# Shaping a minibinder against a VapC9 PIN-like protein

A leucine on a lysine-rich helix is a landmark of the site studied here, on a VapC9 PIN-like domain-containing protein from Candidatus Woesearchaeota. A 64-residue minibinder was varied against it, one replacement at a time. All structures and binding outcomes were predicted by computation, and none was measured.

Target sequence: MKRIYLDTNFIMIPAQHKVDIFSEIEKIMHEKYQLYIVERTLKELEFIAQNGKQKEKLQVKLAKSIIKTQNIKIDTSDQETSVDDLLVELSKKGHIVATQDIGLKKRIKENIITLRQKKYLIFK

Starting binder sequence: QHYDDIVVVEVPVEDGEPPWAVFLREKDATPERIEAIREKLKSLSTPRERLRYVFDLFWPALNQ

Modelled complex:
């Protein structure tokens, strides 16, 4: 079973771009998979809500509801490593990383899911 | 782009499961409207269908 780790910006995509990333993931995945976030993603979402305007606060509330309702597991195994470094390590283990971050994509050579043209997902 | 009059209503659908965050304009957050939304959510069989319905409710309000 493949693990797909959604970074913070990716879990915000449904609220920000009106894209059903779950349907898009189903279209591109040809294997059984389980969606994950790393635990520090929850702290990043809270930081966005605390420091954002009403729009960002609403987007975070939707992202949290998505995490609770869409069968997304929380990986609690490492709370000391930065989110970016941890996602790179997870990709080296063969897990898939869903991210928009250009810096992270340069560090992860393969097993990336990303949003193109604010419309659809691709697997690299 | 008027976000100040949007409220989040926590709508319980299934016992023992997390409620659904539904975004409504304050004028539309009436008990009658909320109950209709709850009944609609309950009629949808999967979390994905429910999420799509939630998206359709607030996208005009959130990203106009």
């Amino acid at each position: 079973m493949k693990r797909i780790y959604l970074d913070t910006n990716f879990i915000m995509i449904p609220a920000q771009h009106k894209v059903d990333i779950f349907s898009e993931i189903e279209k591109i995945m040809h294997e059984k998979y389980q969606l994950y976030i790393v635990e520090r993603t929850l702290k990043e979402l809270e930081f966005i809500a605390q420091n954002g305007k009403q729009k960002e606060k609403l987007q975070v509330k939707l992202a949290k509801s998505i995490i609770k309702t869409q069968n997304i597991k929380i990986d609690t195994s490492d709370q000391e490593t930065s989110v970016d470094d941890l996602l790179v390590e997870l990709s080296k283990k063969g897990h898939i990383v869903a991210t928009q971050d250009i810096g992270l994509k340069k560090r992860i050579k393969e097993n990336i899911i990303t949003l193109r043209q604010k419309k659809y997902l691709i697997f690299k | 782009q008027h976000y100040d009059d949007i409220v989040v209503v926590e709508v319980p659908v299934e016992d023992g499961e997390p409620p659904w965050a539904v975004f409504l304009r304050e004028k539309d957050a009436t008990p009658e409207r909320i109950e209709a939304i709850r009944e609609k959510l309950k009629s949808l069989s999967t979390p994905r269908e429910r999420l799509r319905y939630v998206f359709d409710l607030f996208w005009p309000a959130l990203n106009q």

That leucine, target L58, lay against binder Y3, I6 and F23. The binder's second helix extended the interface toward target P14, F22 and Q70. Each mutant was made from, and compared with, the running best, initially the starting design.

## Mutant 1: F23K

With F23K installed, the binder was predicted to prove far inferior. F23, on the binder's second strand, had rested against target L58, K61 and L62, whereas the mutant could not be placed reliably on the target. Lysine probably suited this spot poorly, bringing a positive charge to a pair of leucines and another lysine.

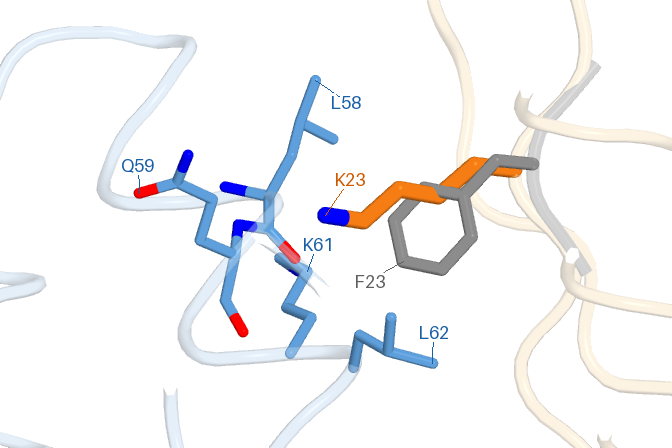
F23K laid onto the earlier pose near target L58, K61 and L62, with the old side chain gray, the new one orange and target residues blue. Only one of the repeated predictions is pictured each time, with dashes for its possible hydrogen bonds; the description keeps to bonds found in a majority of the models.

## Mutant 2: V8E

As a result of V8E, predicted affinity was essentially neither gained nor lost. The valine, on the first strand, had leaned on target K61. Glutamate only grazed that lysine and formed no salt bridge with it, despite their opposite charges. Elsewhere, binder D56 paired with target K18, while binder N63 lost its hydrogen bond to the target A15 backbone.

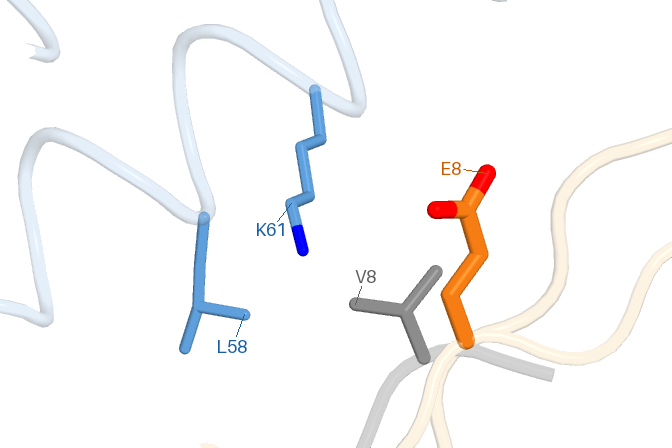
V8E beside target L58 and K61.

## Mutant 3: W59A

In this model, W59A appeared to leave the binder worse at binding the target. From the second helix, tryptophan had covered target Q16, H17 and K18, but alanine reached only K18. The hydrogen bond from binder N63 also disappeared. A methyl group presumably could not replace the broad surface of the indole ring.

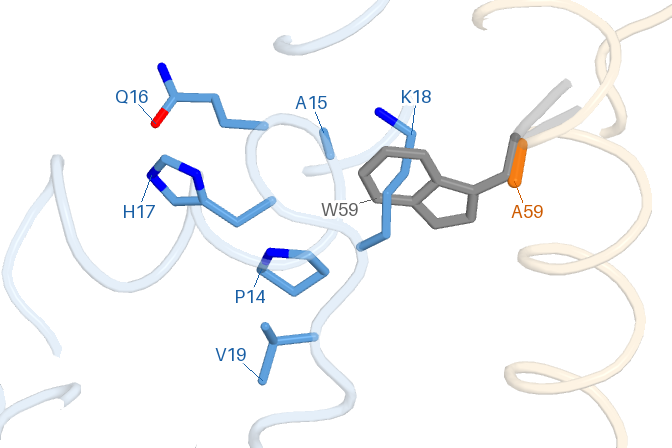
W59A beside the target stretch from P14 to V19.

## Mutant 4: V54W

The binder carrying V54W was predicted to be roughly equivalent. This second-helix valine had scarcely reached target L62, while tryptophan met target L62, S65 and I66. However, the binder lost its P47 hydrogen bond to target Q70, its L51 contact with target I66 and its R52 salt bridge to target D20. These losses may have cancelled the benefit of the added surface.

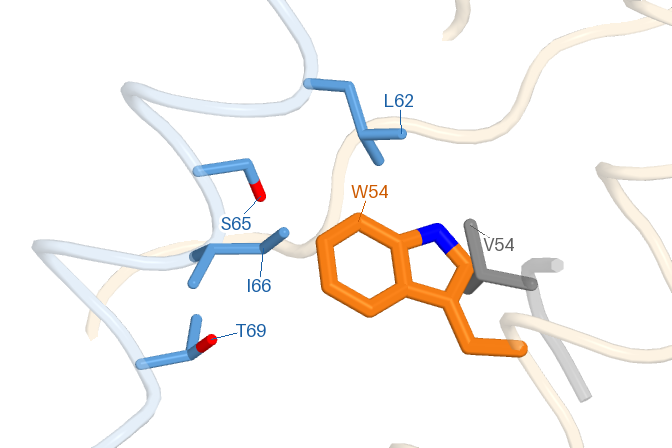
V54W near target L62, S65, I66 and T69.

## Mutant 5: N63F

N63F brought a gain in predicted affinity and became the running best. In the loop after the second helix, asparagine had hydrogen-bonded to the target A15 backbone. Phenylalanine instead lay against target A15 and K18, suggesting that nonpolar cover was worth more here than that bond. Binder R48 also gained a hydrogen bond to target Q70 and binder F55 reached target F22, although the R52 salt bridge was lost.

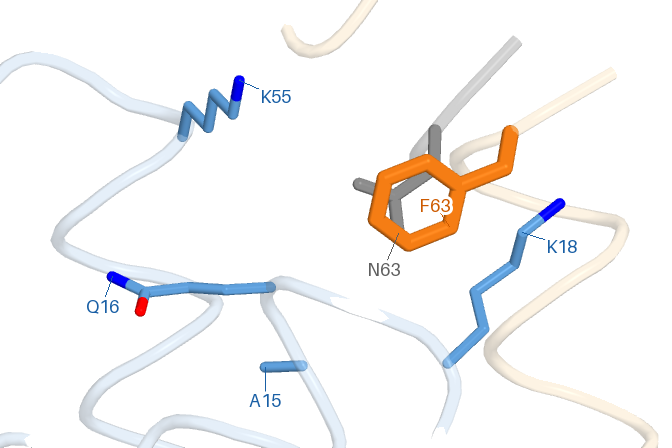
N63F near target A15, Q16 and K18.

## Mutant 6: P18D

P18D appeared to leave the modelled binder far worse at binding. The loop proline had rested on target K68, and aspartate kept that contact while adding a salt bridge. Yet the whole binder shifted: its Y3 left target Q54, K55 and L58, and its I6 and V8 met target D75 and K73. Proline's rigidity may have helped hold the original arrangement, which one ion pair could not make up for.

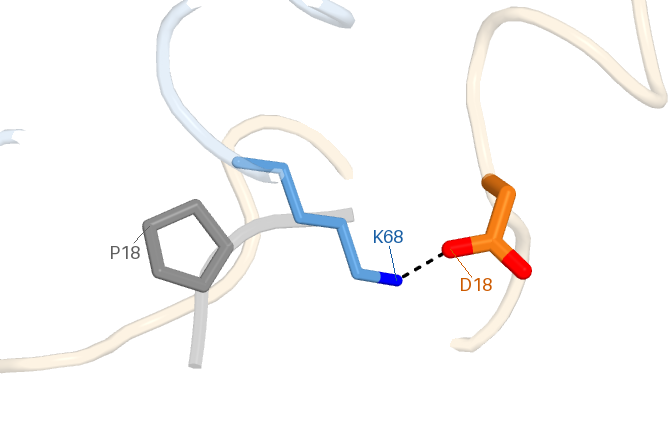
P18D beside target K68, with the old binder laid onto the new pose.

## Mutant 7: F55Y

With F55Y installed, the binder was predicted to be inferior. In the running best, this second-helix phenylalanine sat among target P14, D20, F22, L62 and I66. Tyrosine retained only P14 and L62, and the hydrogen bonds from binder R48 and W59 were lost. The added hydroxyl probably fitted badly in these largely nonpolar surroundings.

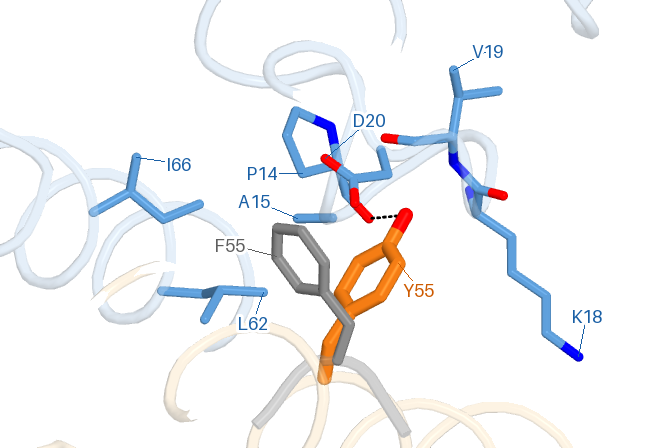
F55Y among target residues including P14, D20, L62 and I66.

## Mutant 8: I6S

As a result of I6S, predicted affinity fell sharply. Isoleucine on the first strand had pressed against target L58, and with serine no dependable binding arrangement emerged. A small polar side chain likely offered the leucine too little hydrophobic surface.

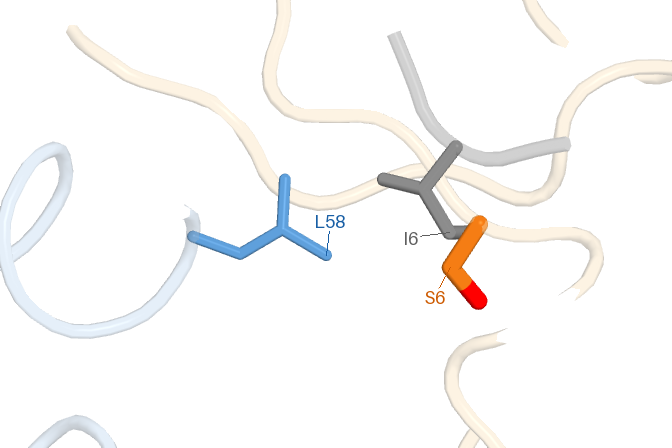
I6S beside target L58.

## Mutant 9: F23S

In this model, F23S left the binder much poorer at binding. Where phenylalanine had spanned target L58, K61 and L62, serine merely brushed L62. Binder L51 also lost target I66, and binder F55 lost target F22 and L62. Since an uncharged replacement fared badly too, loss of the ring was a likelier common cause than lysine's charge alone.

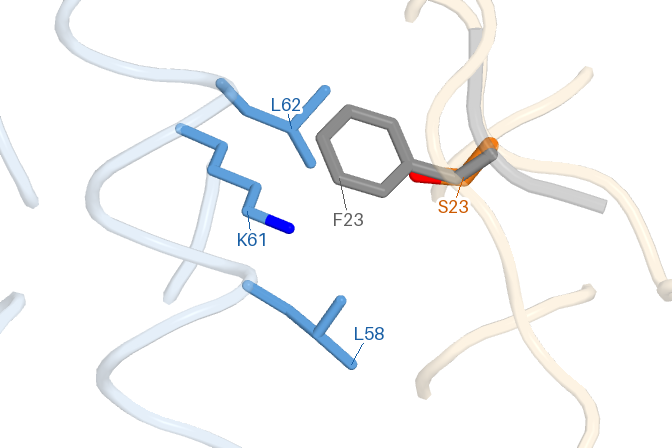
F23S facing target L58, K61 and L62.

## Mutant 10: F23Y

The F23Y binder was predicted to prove far inferior. Tyrosine preserved the ring that had met target L58, K61 and L62, yet the mutant found no convincing position on the target. Aromatic character was therefore not enough. Together, the replacements here suggested a closely fitted site that needed nonpolar bulk and had no place for a polar tip.

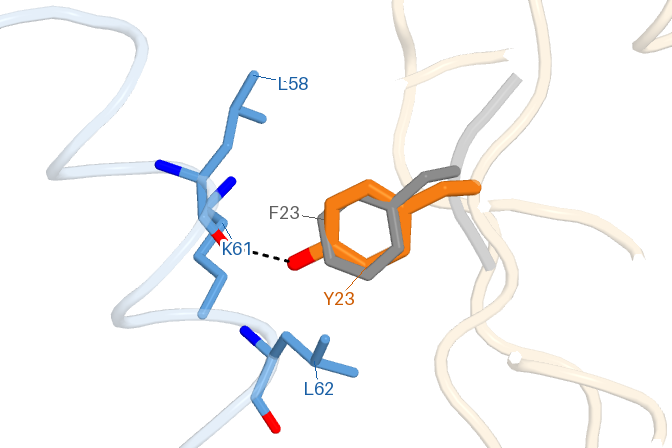
F23Y facing target L58, K61 and L62.

## Mutant 11: L62V

Predicted affinity was gained with L62V, which joined N63F in the running best. The binder's own L62, on its second helix, had only skimmed target L58, and valine made no consistent target contact. Meanwhile, binder R52 recovered its salt bridge to target D20, which binder W59 now touched as well. The benefit seemed indirect, perhaps because the smaller side chain let the helix settle differently.

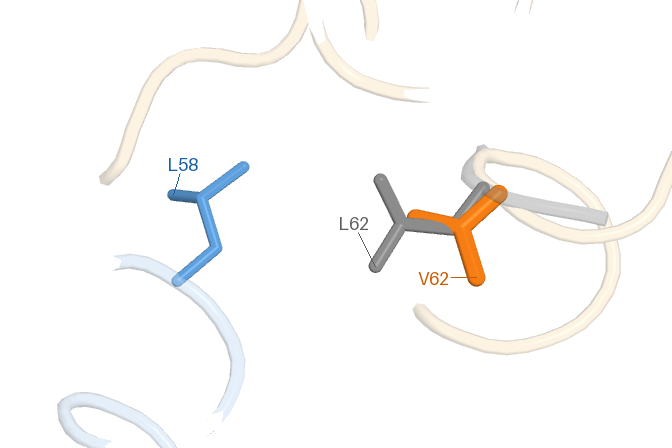
Binder L62V near target L58.

## Mutant 12: L51F

L51F appeared to make the modelled binder far worse at binding. The second-helix leucine had fitted against target F22, I66 and Q70, and phenylalanine kept these while adding target D20. One turn away, however, binder F55 left target F22, L62 and I66 for K18 and V19. The larger ring had probably crowded its neighbor out of the hydrophobic patch.

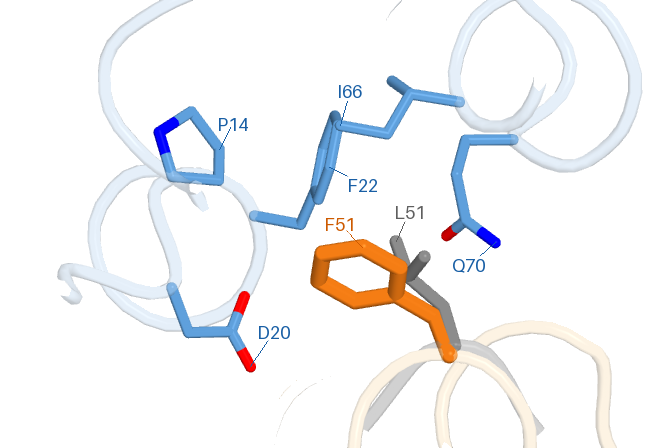
L51F near target D20, F22, I66 and Q70.

## Mutant 13: V8Y

With V8Y installed, the binder was predicted to be about equivalent. Tyrosine lay against target K61, as valine had. Binder R48 gained a hydrogen bond to the target F22 backbone, while binder F63 lost touch with target Q16. Since valine, glutamate and tyrosine fared alike, this side chain seemed to contribute little.

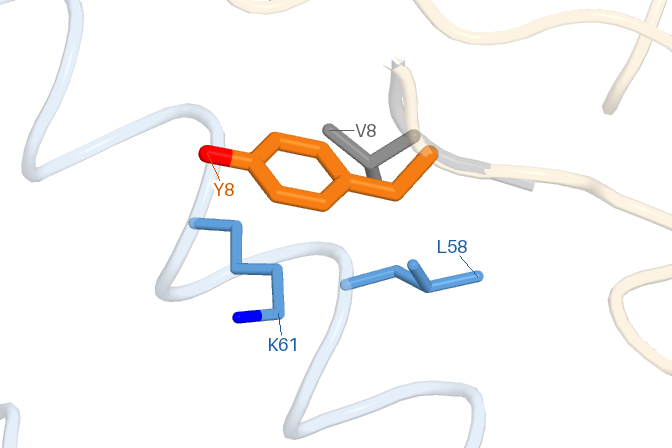
V8Y beside target L58 and K61.

## Mutant 14: P47K

P47K left predicted affinity about where it had been. At this second-helix position, proline and lysine both made a backbone hydrogen bond to target Q70. A main-chain interaction can survive a change of side chain, which likely explained the tolerance. Binder F63 lost contact with target A15 and Q16, at no evident cost.

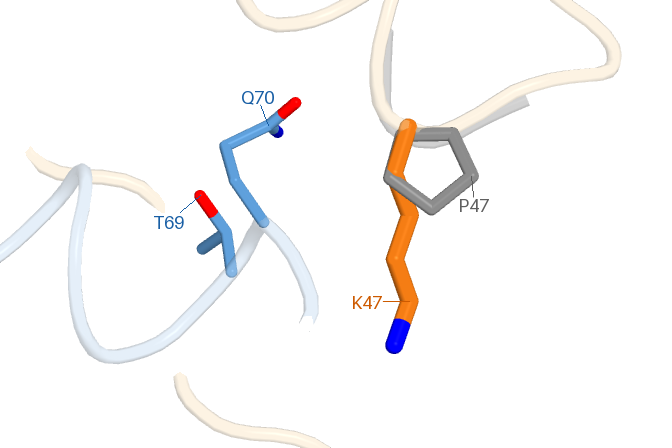
P47K near target T69 and Q70.

## Mutant 15: W20Y

In this model, W20Y appeared to leave the binder better at binding, and it was carried into the running best alongside N63F and L62V. On the second strand, tryptophan and tyrosine both rested on target T69, and binder F63 again parted from target A15 and Q16. The smaller ring may have fitted more comfortably, but the contacts did not explain the gain.

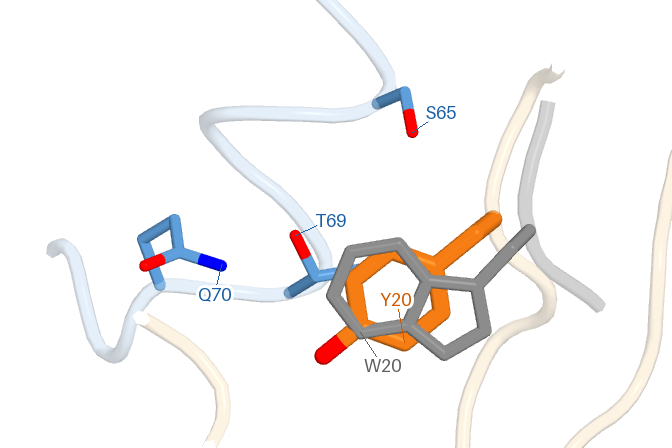
W20Y near target S65, T69 and Q70.

## Mutant 16: I6L

The binder with I6L was predicted to prove roughly equivalent. Leucine kept isoleucine's contact with target L58 and added a backbone hydrogen bond to target Q54. Further contacts, including a hydrogen bond from binder Q1 to target K55, brought no clear advantage. Set beside serine, this suggested that hydrophobic bulk mattered more than the pattern of branching.

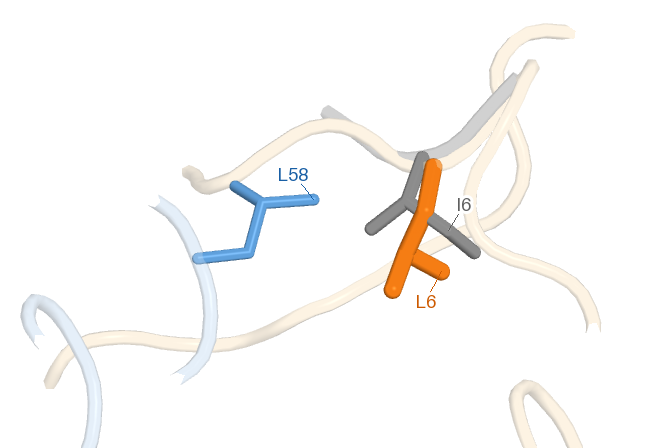
I6L beside target L58.

## Mutant 17: P47Y

As a result of P47Y, predicted affinity was neither clearly gained nor lost. Tyrosine preserved proline's backbone hydrogen bond to target Q70 and also lay against target Q70 and N71, while binder R48 bonded to the Q70 backbone. As with lysine, the side chain seemed to matter little along this polar stretch.

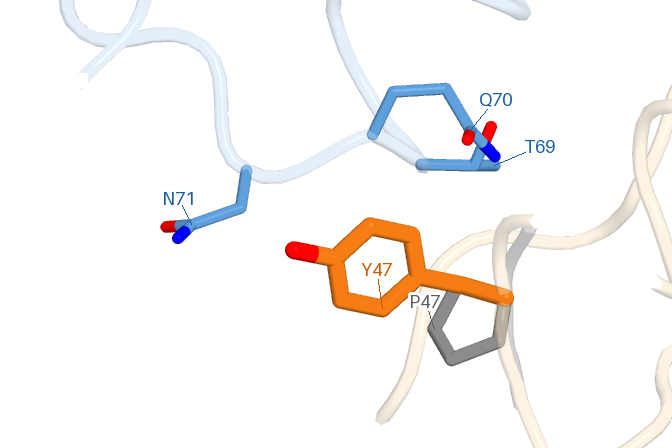
P47Y near target T69, Q70 and N71.

## The final design

The best design overall combined N63F, L62V and W20Y. It was predicted to bind far better than the starting design, with a confidently modelled interface.

Final binder sequence: QHYDDIVVVEVPVEDGEPPYAVFLREKDATPERIEAIREKLKSLSTPRERLRYVFDLFWPAVFQ

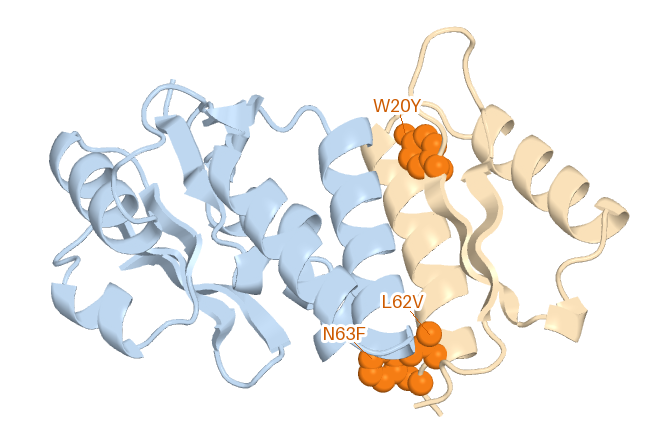
The final complex, with the target pale blue, the binder pale orange and the side chains that differ from the start as orange spheres.

## What this target wants from a binder

The predictions favored closely fitted nonpolar side chains over target L58, L62, I66 and F22. On the binder's strands, this meant phenylalanine at position 23 and isoleucine or leucine at 6. On its second helix, it meant leucine at 51 and phenylalanine at 55, with tryptophan at 59 and the following loop's phenylalanine at 63 covering the region around target K18.

Around this core, the models preferred proline at binder position 18, tyrosine at 20 and the smaller valine at 62. Positions 8 and 47 accepted both charged and aromatic replacements, and position 54 accepted tryptophan, all without clear benefit.

The changes to avoid, by these predictions, were polar groups at binder positions 6, 23 and 55, extra bulk at 51, loss of the large ring at 59 and aspartate at 18. A new salt bridge or a wider contact was no guarantee of better predicted binding, particularly when it came with a disturbance of the existing hydrophobic fit.